# A nanobody against a site-specific integrase

A phenylalanine near the end of a helix marks this site on a site-specific integrase from Alphaproteobacteria. A short loop follows it, and a histidine and several basic side chains lie nearby.

Target sequence, possibly one domain of the protein: MTEEKTTPLRERMIEDMRIRGIGDKAQKGHIRAIKDFAAFLGRSPDTATPEELRAYQLHMTNAGVTPSSFNARIIALRFFFGS

Starting nanobody: QVQLQESGGGLVQAGGSLRLSCAASGNTAAIQTMGWYRQAPGKERELVASISAVGTTNYADSVKGRFTISRDNAKNTVYLQMNSLKPEDTAVYYCAAAALGAGDDDYPMGGPYDYWGQGTQVTVSS

Here is the predicted structure of the unmutated complex.
């Protein structure tokens, strides 16, 4: 995020989801999850350290994120990093 | 739900300093990034400075070296120290925050911020 704009990474993620046939609503959820993580970092999500990923999971818990939303956000992050 | 309250604006002569404060209340545990935007009459709102939950700071080129953003986590407050002020810095300054779990599915135009203060006027006279 700080070195590169999130737009190219966002565009790539959207293309990958279209290739896999992920529907519009699920795509919006994935995009929001990545945007929220990038906002937590203040940098591009691909610059995150393992410690920052752990800190983000704690942040979500402290913010009152439900277990189902927590899991959905983790799935979106795995999708992003597995691409 | 996050509420933001700005303070510290006013009239100052060129070369002077001001410190803006933004106190956050409500579900502050959800806040991920806070920042300052400004808007002069007839111009688009622009990012001035931001600070993330992990302490990463970003500044507009026009203020770099003159403005410093900081936060006090215990008070849920961010500050903008503005030094070496110029008439061009005259604007309404808005505090903004991005919070986890904000319920709007729409992707915001122009930025990732979900909550905004009412703004505080900064006027720099020559």
């Amino acid at each position: 995020m700080t070195e590169e704009k999130t737009t190219p990474l966002r565009e790539r993620m959207i293309e990958d989801m279209r290739i896999r046939g992920i529907g519009d609503k699920a795509q919006k959820g994935h995009i929001r999850a990545i945007k929220d993580f990038a906002a937590f970092l203040g940098r591009s999500p691909d610059t995150a350290t393992p410690e920052e990923l752990r800190a983000y999971q704690l942040h979500m818990t402290n913010a009152g994120v439900t277990p189902s939303s927590f899991n959905a956000r983790i799935i979106a992050l795995r999708f992003f990093f597995g691409s | 739900q996050v509420q933001l309250q700005e303070s510290g604006g006013g009239l100052v002569q060129a070369g002077g300093s001001l410190r803006l404060s933004c106190a956050a209340s409500g579900n502050t545990a959800a806040i991920q990034t806070m920042g300052w935007y400004r808007q002069a009459p007839g111009k688009e709102r622009e990012l001035v400075a931001s600070i993330s939950a992990v302490g990463t700071t970003n500044y507009a080129d026009s203020v770099k070296g003159r403005f410093t953003i900081s936060r006090d986590n215990a008070k849920n407050t961010v500050y903008l120290q503005m030094n070496s002020l110029k008439p061009e810095d005259t604007a309404v300054y808005y505090c903004a925050a991005a919070a986890l779990g904000a319920g709007d599915d729409d992707y915001p135009m122009g930025g990732p911020y979900d909550y905004w203060g009412q703004g505080t006027q900064v006027t720099v006279s020559s």

Every structure and every effect on binding described here is computed, not measured. Numbering runs sequentially along each chain rather than by an antibody scheme, and all substitutions are in the binder.

At the start, Q32 in the binder's CDR1 loop lies against that phenylalanine, target F40, and against target D36, A39 and H59. CDR2 follows target F40 through R43, while L100 in CDR3 rests on target M60 and V65.

## The loops around target F40 and H59

The first mutant changes A to V at position 29 and A to G at position 53, and ranks worse than the start. Binder A29 originally hydrogen-bonds through its backbone to target H59, and A53 meets target F40 through packing and a backbone hydrogen bond. The mutant cannot be placed reliably, though glycine's flexibility and missing methyl group may matter.

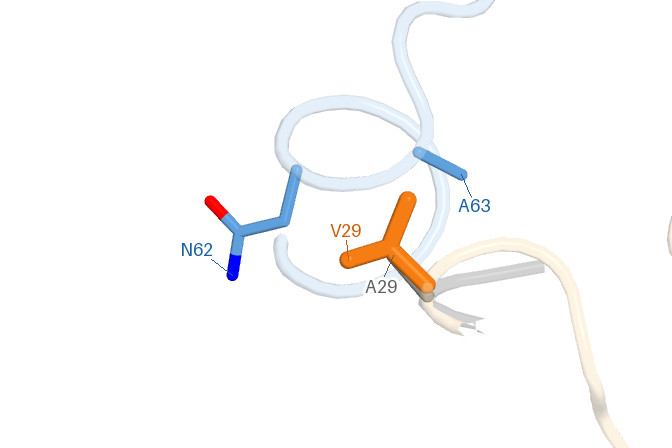
A to V at position 29 near target N62 and A63, with the old side chain gray, the new one orange and target residues blue. The close-ups each come from a single predicted structure, whose polar contacts are dashed; the text goes by what most predictions agree on, which may be fewer bonds.

Changing N to P at position 27 and I to Y at position 31 ranks far worse. The original residues only graze target A63 and H59, respectively, and the mutant has no dependable pose, so contacts do not explain the drop.

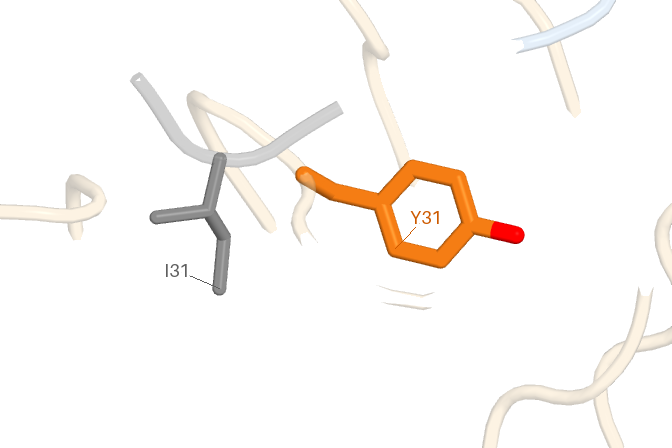
I to Y at position 31, with no target residue close enough to draw.

With I to L at position 31 and L to Y at position 100, the design ranks far worse than the start. Its placement is uncertain. Tyrosine may be too bulky for leucine's spot on target M60 and V65, but position 31, at the edge of target H59, could also contribute.

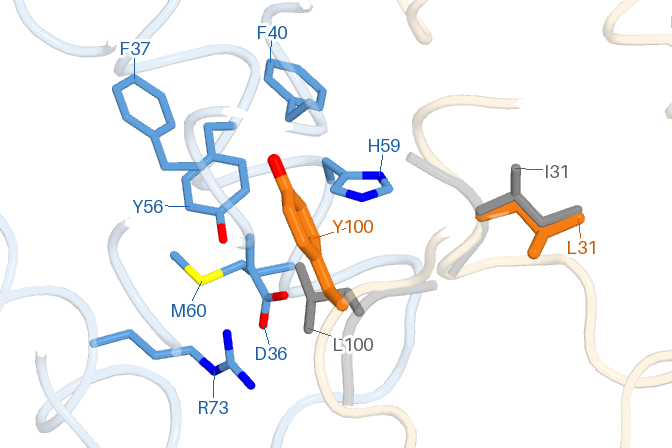
L to Y at position 100 and I to L at position 31, laid onto the earlier pose near target D36, H59 and M60.

Pairing Q to Y at position 32 with L to M at position 100 also ranks far worse. No trustworthy complex emerges. Tyrosine may fail to reproduce glutamine's hydrogen bond to the target D36 backbone, and flexible methionine may fit target M60 less snugly than leucine.

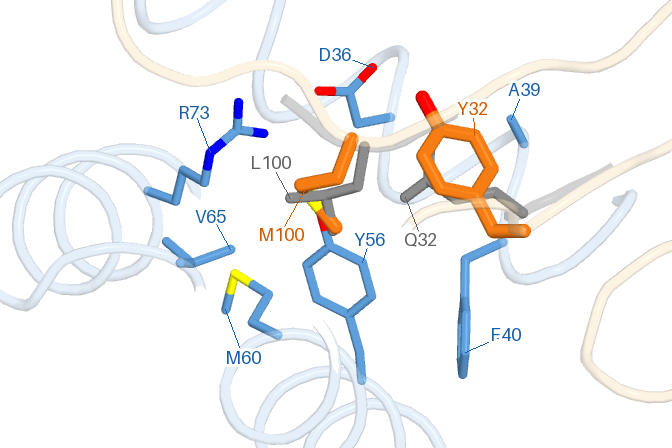
Q to Y at position 32 and L to M at position 100, among target D36, F40, M60 and V65.

## CDR2 along target L41, and the CDR3 flank

A mutant combining V to I at position 54, A to K at position 102 and P to D at position 108 ranks better and becomes the running best. Binder I54 keeps valine's contacts with target F40 and L41 and also reaches E52. Neither K102 nor D108 holds a steady contact, and position 102 loses its backbone bond to target R32. As the pose shifts, binder S52 replaces A53 in bonding to the target F40 backbone. No single substitution can claim the gain.

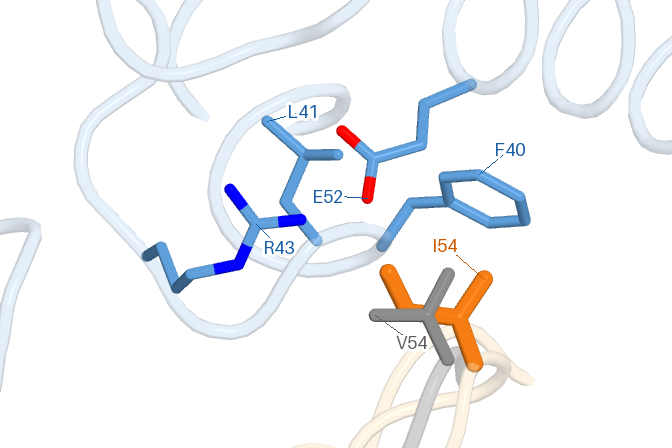
V to I at position 54, beside target F40, L41, R43 and E52.

Taking I back to V at position 54, with Y to D at position 107, ranks about the same, so the running best stands. Valine gives up target E52 and aspartate leaves target K25 and K28, while contacts appear with target M1 and A63. Isoleucine's extra reach therefore seems dispensable.

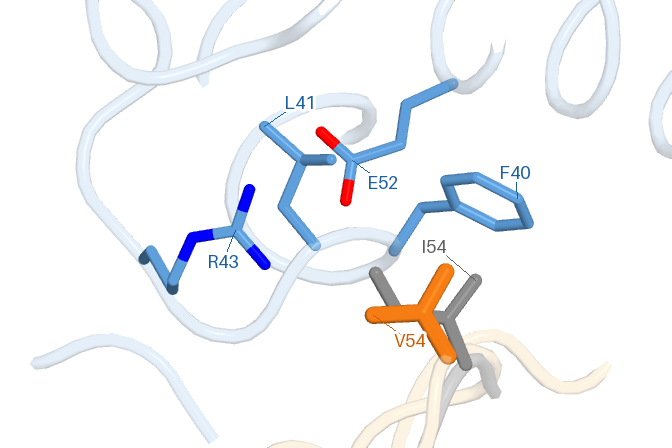
I to V at position 54, beside target F40, L41 and E52.

The design ranks worse with T to L at position 56 and Y to G at position 107. Leucine lies against target G42 and R43 but lacks threonine's hydroxyl, and the bond to the target L41 backbone disappears. Glycine abandons target K25 and K28. Since the previous mutant tolerates losing binder Y107, the missing hydrogen bond is the likelier cause.

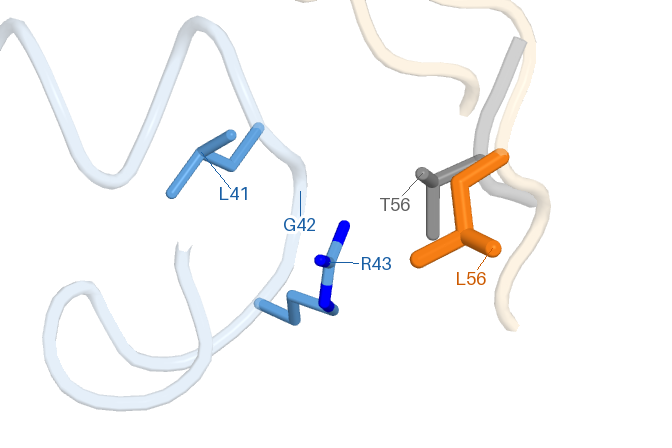
T to L at position 56, beside target L41, G42 and R43.

Together, S to V at position 52, D to S at position 105 and Y to W at position 107 rank far worse. The pose is unresolved. Valine has no hydroxyl to replace serine's bonds to the backbone of target F40 and L41, a plausible cost, although the changes near target R32, K25 and K28 may add to it.

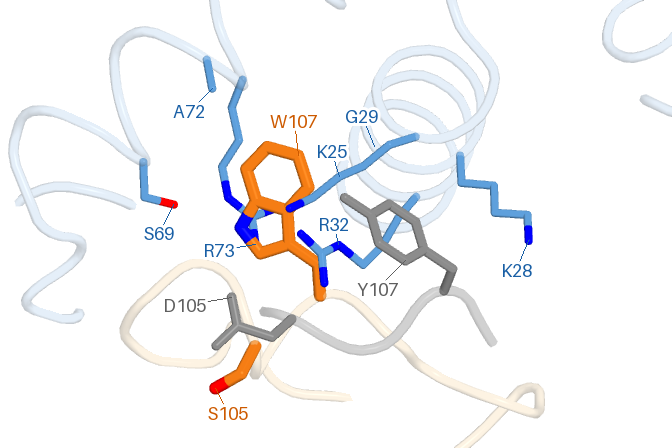
Y to W at position 107 and D to S at position 105, laid onto the earlier pose near target K25, K28 and R32.

Next, G to S at position 103 with P to L at position 112 ranks better, and both are carried forward. Position 103 trades a backbone bond to target R32 for a light touch on target T66 and S69, and position 112 has no stable contact before or after. These local contacts do not explain the gain. It may be indirect, since binder Q32 gains a bond to target Y56, and binder T33 and Y37 meet target M1.

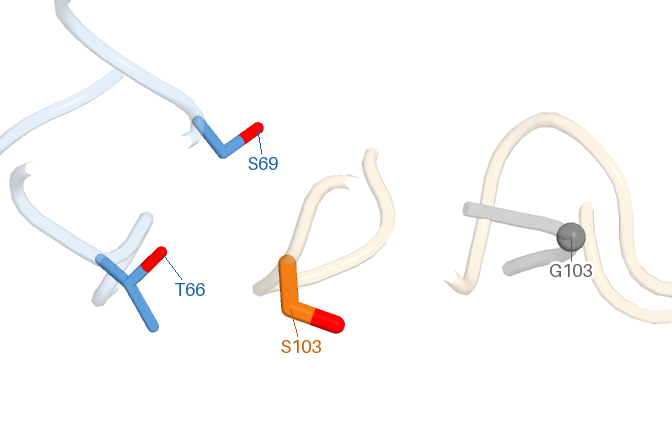
G to S at position 103 near target T66 and S69, with the old binder laid onto the new pose.

A mutant with G to Y at position 35, T to S at position 56 and D to M at position 114 ranks worse. Positions 35 and 114 both lose touch with target M1. Binder S56 stays on target G42 but drops the bond to the L41 backbone, suggesting that a hydroxyl alone is insufficient without the right orientation.

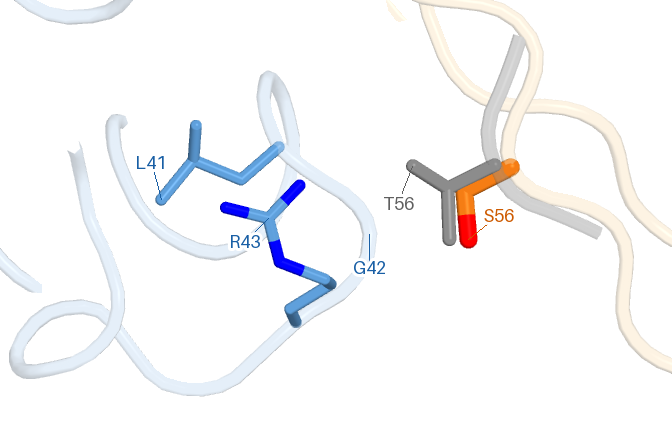
T to S at position 56, beside target L41, G42 and R43.

## The helix face from target R32 to F40

On its own, Q to L at position 32 ranks better and gives the new running best. Glutamine's bonds to target Y56, H59 and the D36 backbone give way to leucine packing against target D36, A39 and F40. The pose shifts, and the backbones of binder A29 and I31 now bond to target H59. The largely nonpolar patch seems to suit leucine, with the main chain satisfying the histidine.

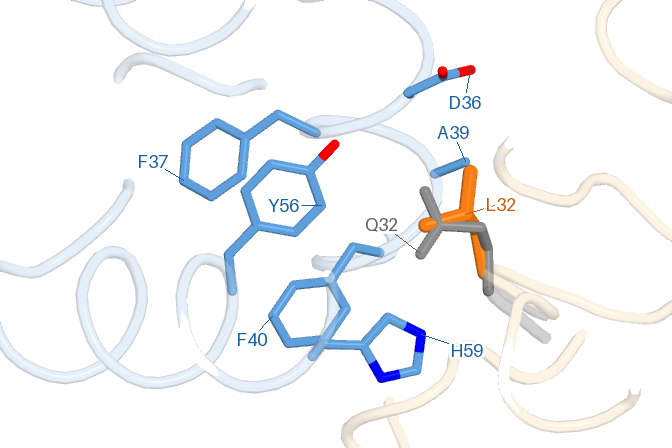
Q to L at position 32, among target D36, A39, F40, Y56 and H59.

Substituting L to P at position 100 and D to F at position 106 ranks far worse. No reliable arrangement is found. Proline could bend CDR3 and forfeit leucine's contacts with target D36, M60 and V65, whereas binder D106 only brushes target R32. The effects remain unseparated.

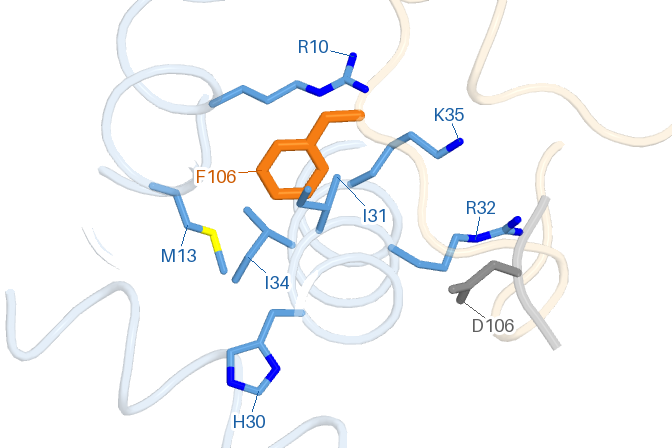
D to F at position 106, laid onto the earlier pose near target I31, R32 and K35.

The combination of A to W at position 29, L to T at position 32 and I to Y at position 54 ranks worse. Binder W29 loses the backbone bond to target H59, and the shorter T32 no longer reaches target D36. Binder Y54 adds contact with target A55 and a backbone bond to F40, apparently without compensating.

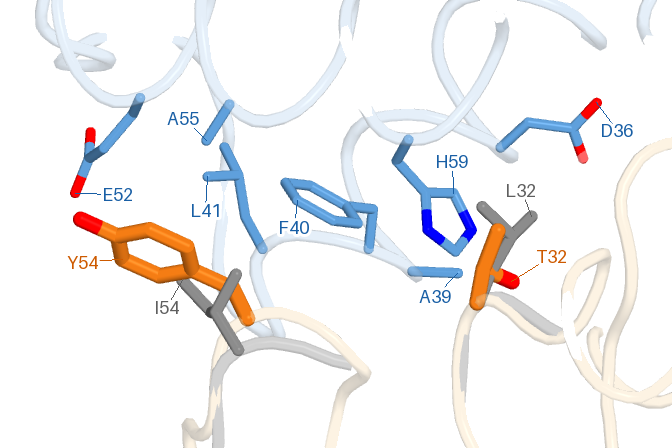
I to Y at position 54 and L to T at position 32, near target D36, F40, E52 and A55.

Changing A to E at position 29 leaves the ranking essentially level and is not kept. The bond to target H59 survives, presumably because it comes from the binder's backbone.

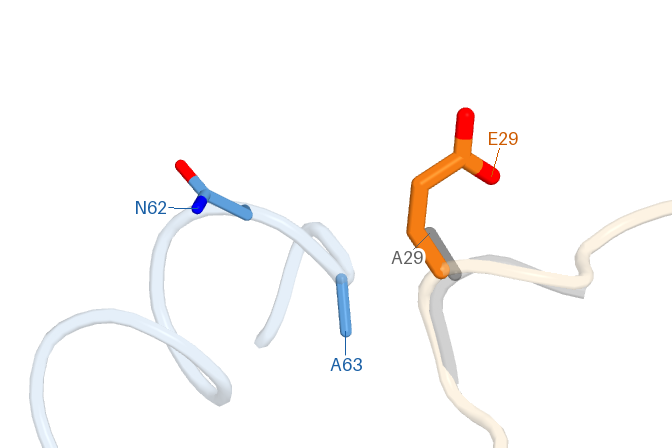
A to E at position 29, near target N62 and A63.

With L to R at position 32, N to L at position 58 and D to E at position 104, the mutant ranks far worse. Its pose is doubtful. Arginine would bring charge against target A39 and F40, and leucine cannot supply asparagine's bond to the target G42 backbone. Binder D104 only skims target S69, making it a weaker suspect.

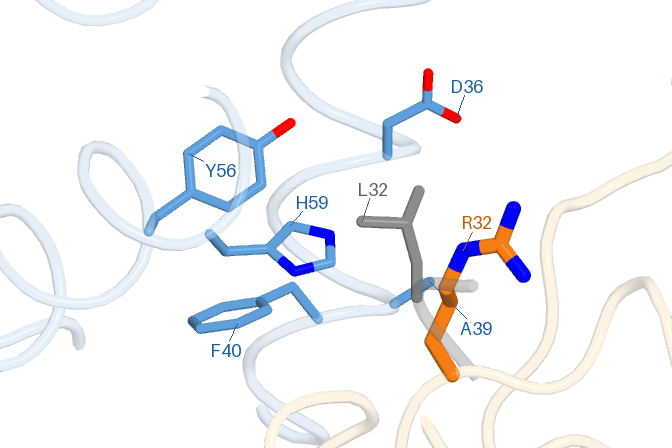
L to R at position 32, among target D36, A39 and F40.

Introducing L to H at position 32, L to P at position 100 and K to P at position 102 likewise ranks far worse. The complex cannot be modelled with confidence. Binder K102 has no lasting contact to lose, but both leucines that meet target D36 are gone, and the prolines may distort CDR3.

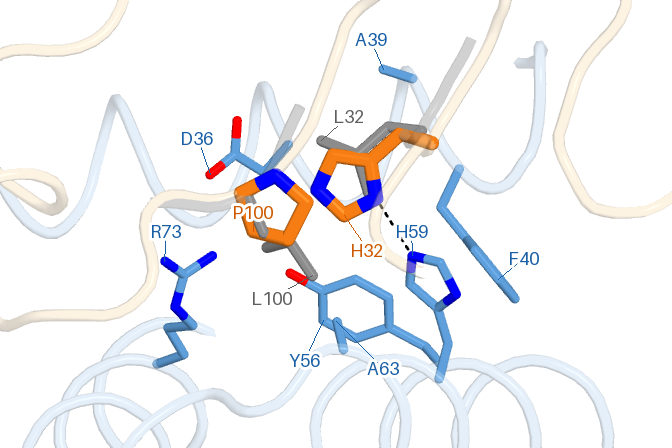
L to H at position 32 and L to P at position 100, near target D36, F40 and H59.

## The target G42 loop and the charged surface near R32

A mutant carrying A to N at position 29, T to N at position 56 and L to E at position 112 ranks on a par with the running best, which stays. Packing against target G42, R43 and K35 is lost, but binder N29 and N56 preserve the bonds to target H59 and the L41 backbone. Those bonds may matter more than the packing.

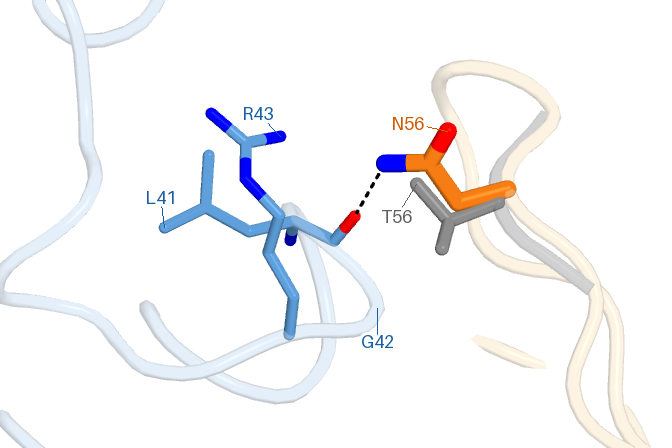
T to N at position 56, beside target L41, G42 and R43.

The pair L to H at position 32 and D to R at position 114 ranks far worse. Histidine keeps leucine's neighbours and adds target H59, but binder A29 loses its bond to that residue. Position 114 loses its salt bridge with target R32, which arginine would be expected to repel. Either substitution could be responsible.

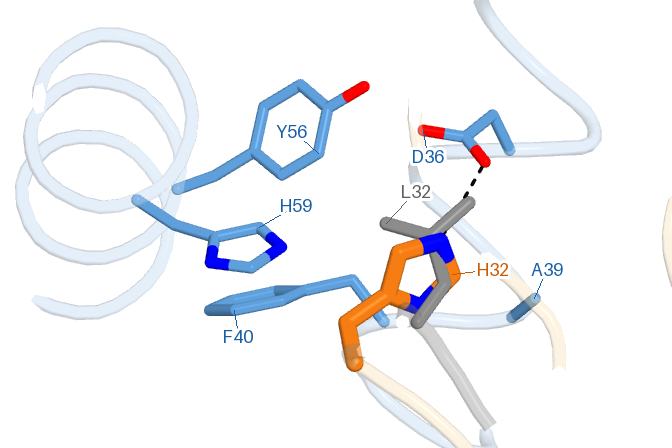
L to H at position 32, among target D36, A39, F40 and H59.

Changing G to S at position 101 ranks about the same and is not adopted. Glycine grazes target R73, and serine adds only a faint contact with target V65, apparently too little to matter.

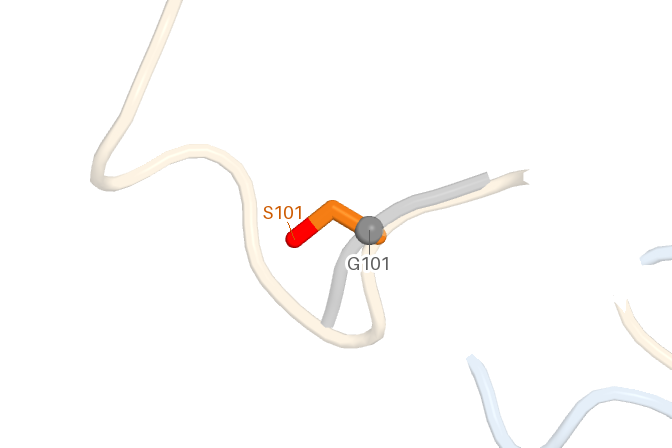
G to S at position 101, with no target residue close enough to draw.

## The whole interface

The best design overall arises from Q to L at position 32. It also carries V to I at position 54, A to K at position 102, G to S at position 103, P to D at position 108 and P to L at position 112. It ranks far better than the start, with moderate confidence in its predicted interface.

Final nanobody: QVQLQESGGGLVQAGGSLRLSCAASGNTAAILTMGWYRQAPGKERELVASISAIGTTNYADSVKGRFTISRDNAKNTVYLQMNSLKPEDTAVYYCAAAALGKSDDDYDMGGLYDYWGQGTQVTVSS

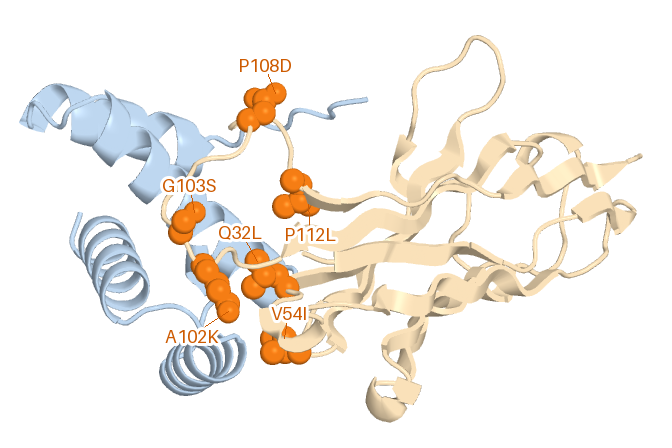
The final complex, with the target pale blue, the binder pale orange and side chains that differ from the start as orange spheres.

The predictions favor aliphatic side chains around target F40, bordered by hydrogen bonds. Leucine at binder position 32 has the clearest support, as the only gain isolated by a single substitution, and isoleucine or valine serves at position 54. Small polar side chains suit the target backbone from F40 to G42: serine at binder position 52, threonine or asparagine at 56, and asparagine at 58. Position 29 reaches target H59 through its backbone and accepts alanine, glutamate or asparagine. In CDR3, the favored design keeps L100 against target M60 and V65, and D114 opposite target R32.

The warnings are less certain, since they come from combined substitutions. The predictions disfavor aromatic or basic residues at binder position 32, replacing binder I31 or L100, nonpolar replacements for CDR2's hydrogen-bonding side chains, and a positive charge at position 114.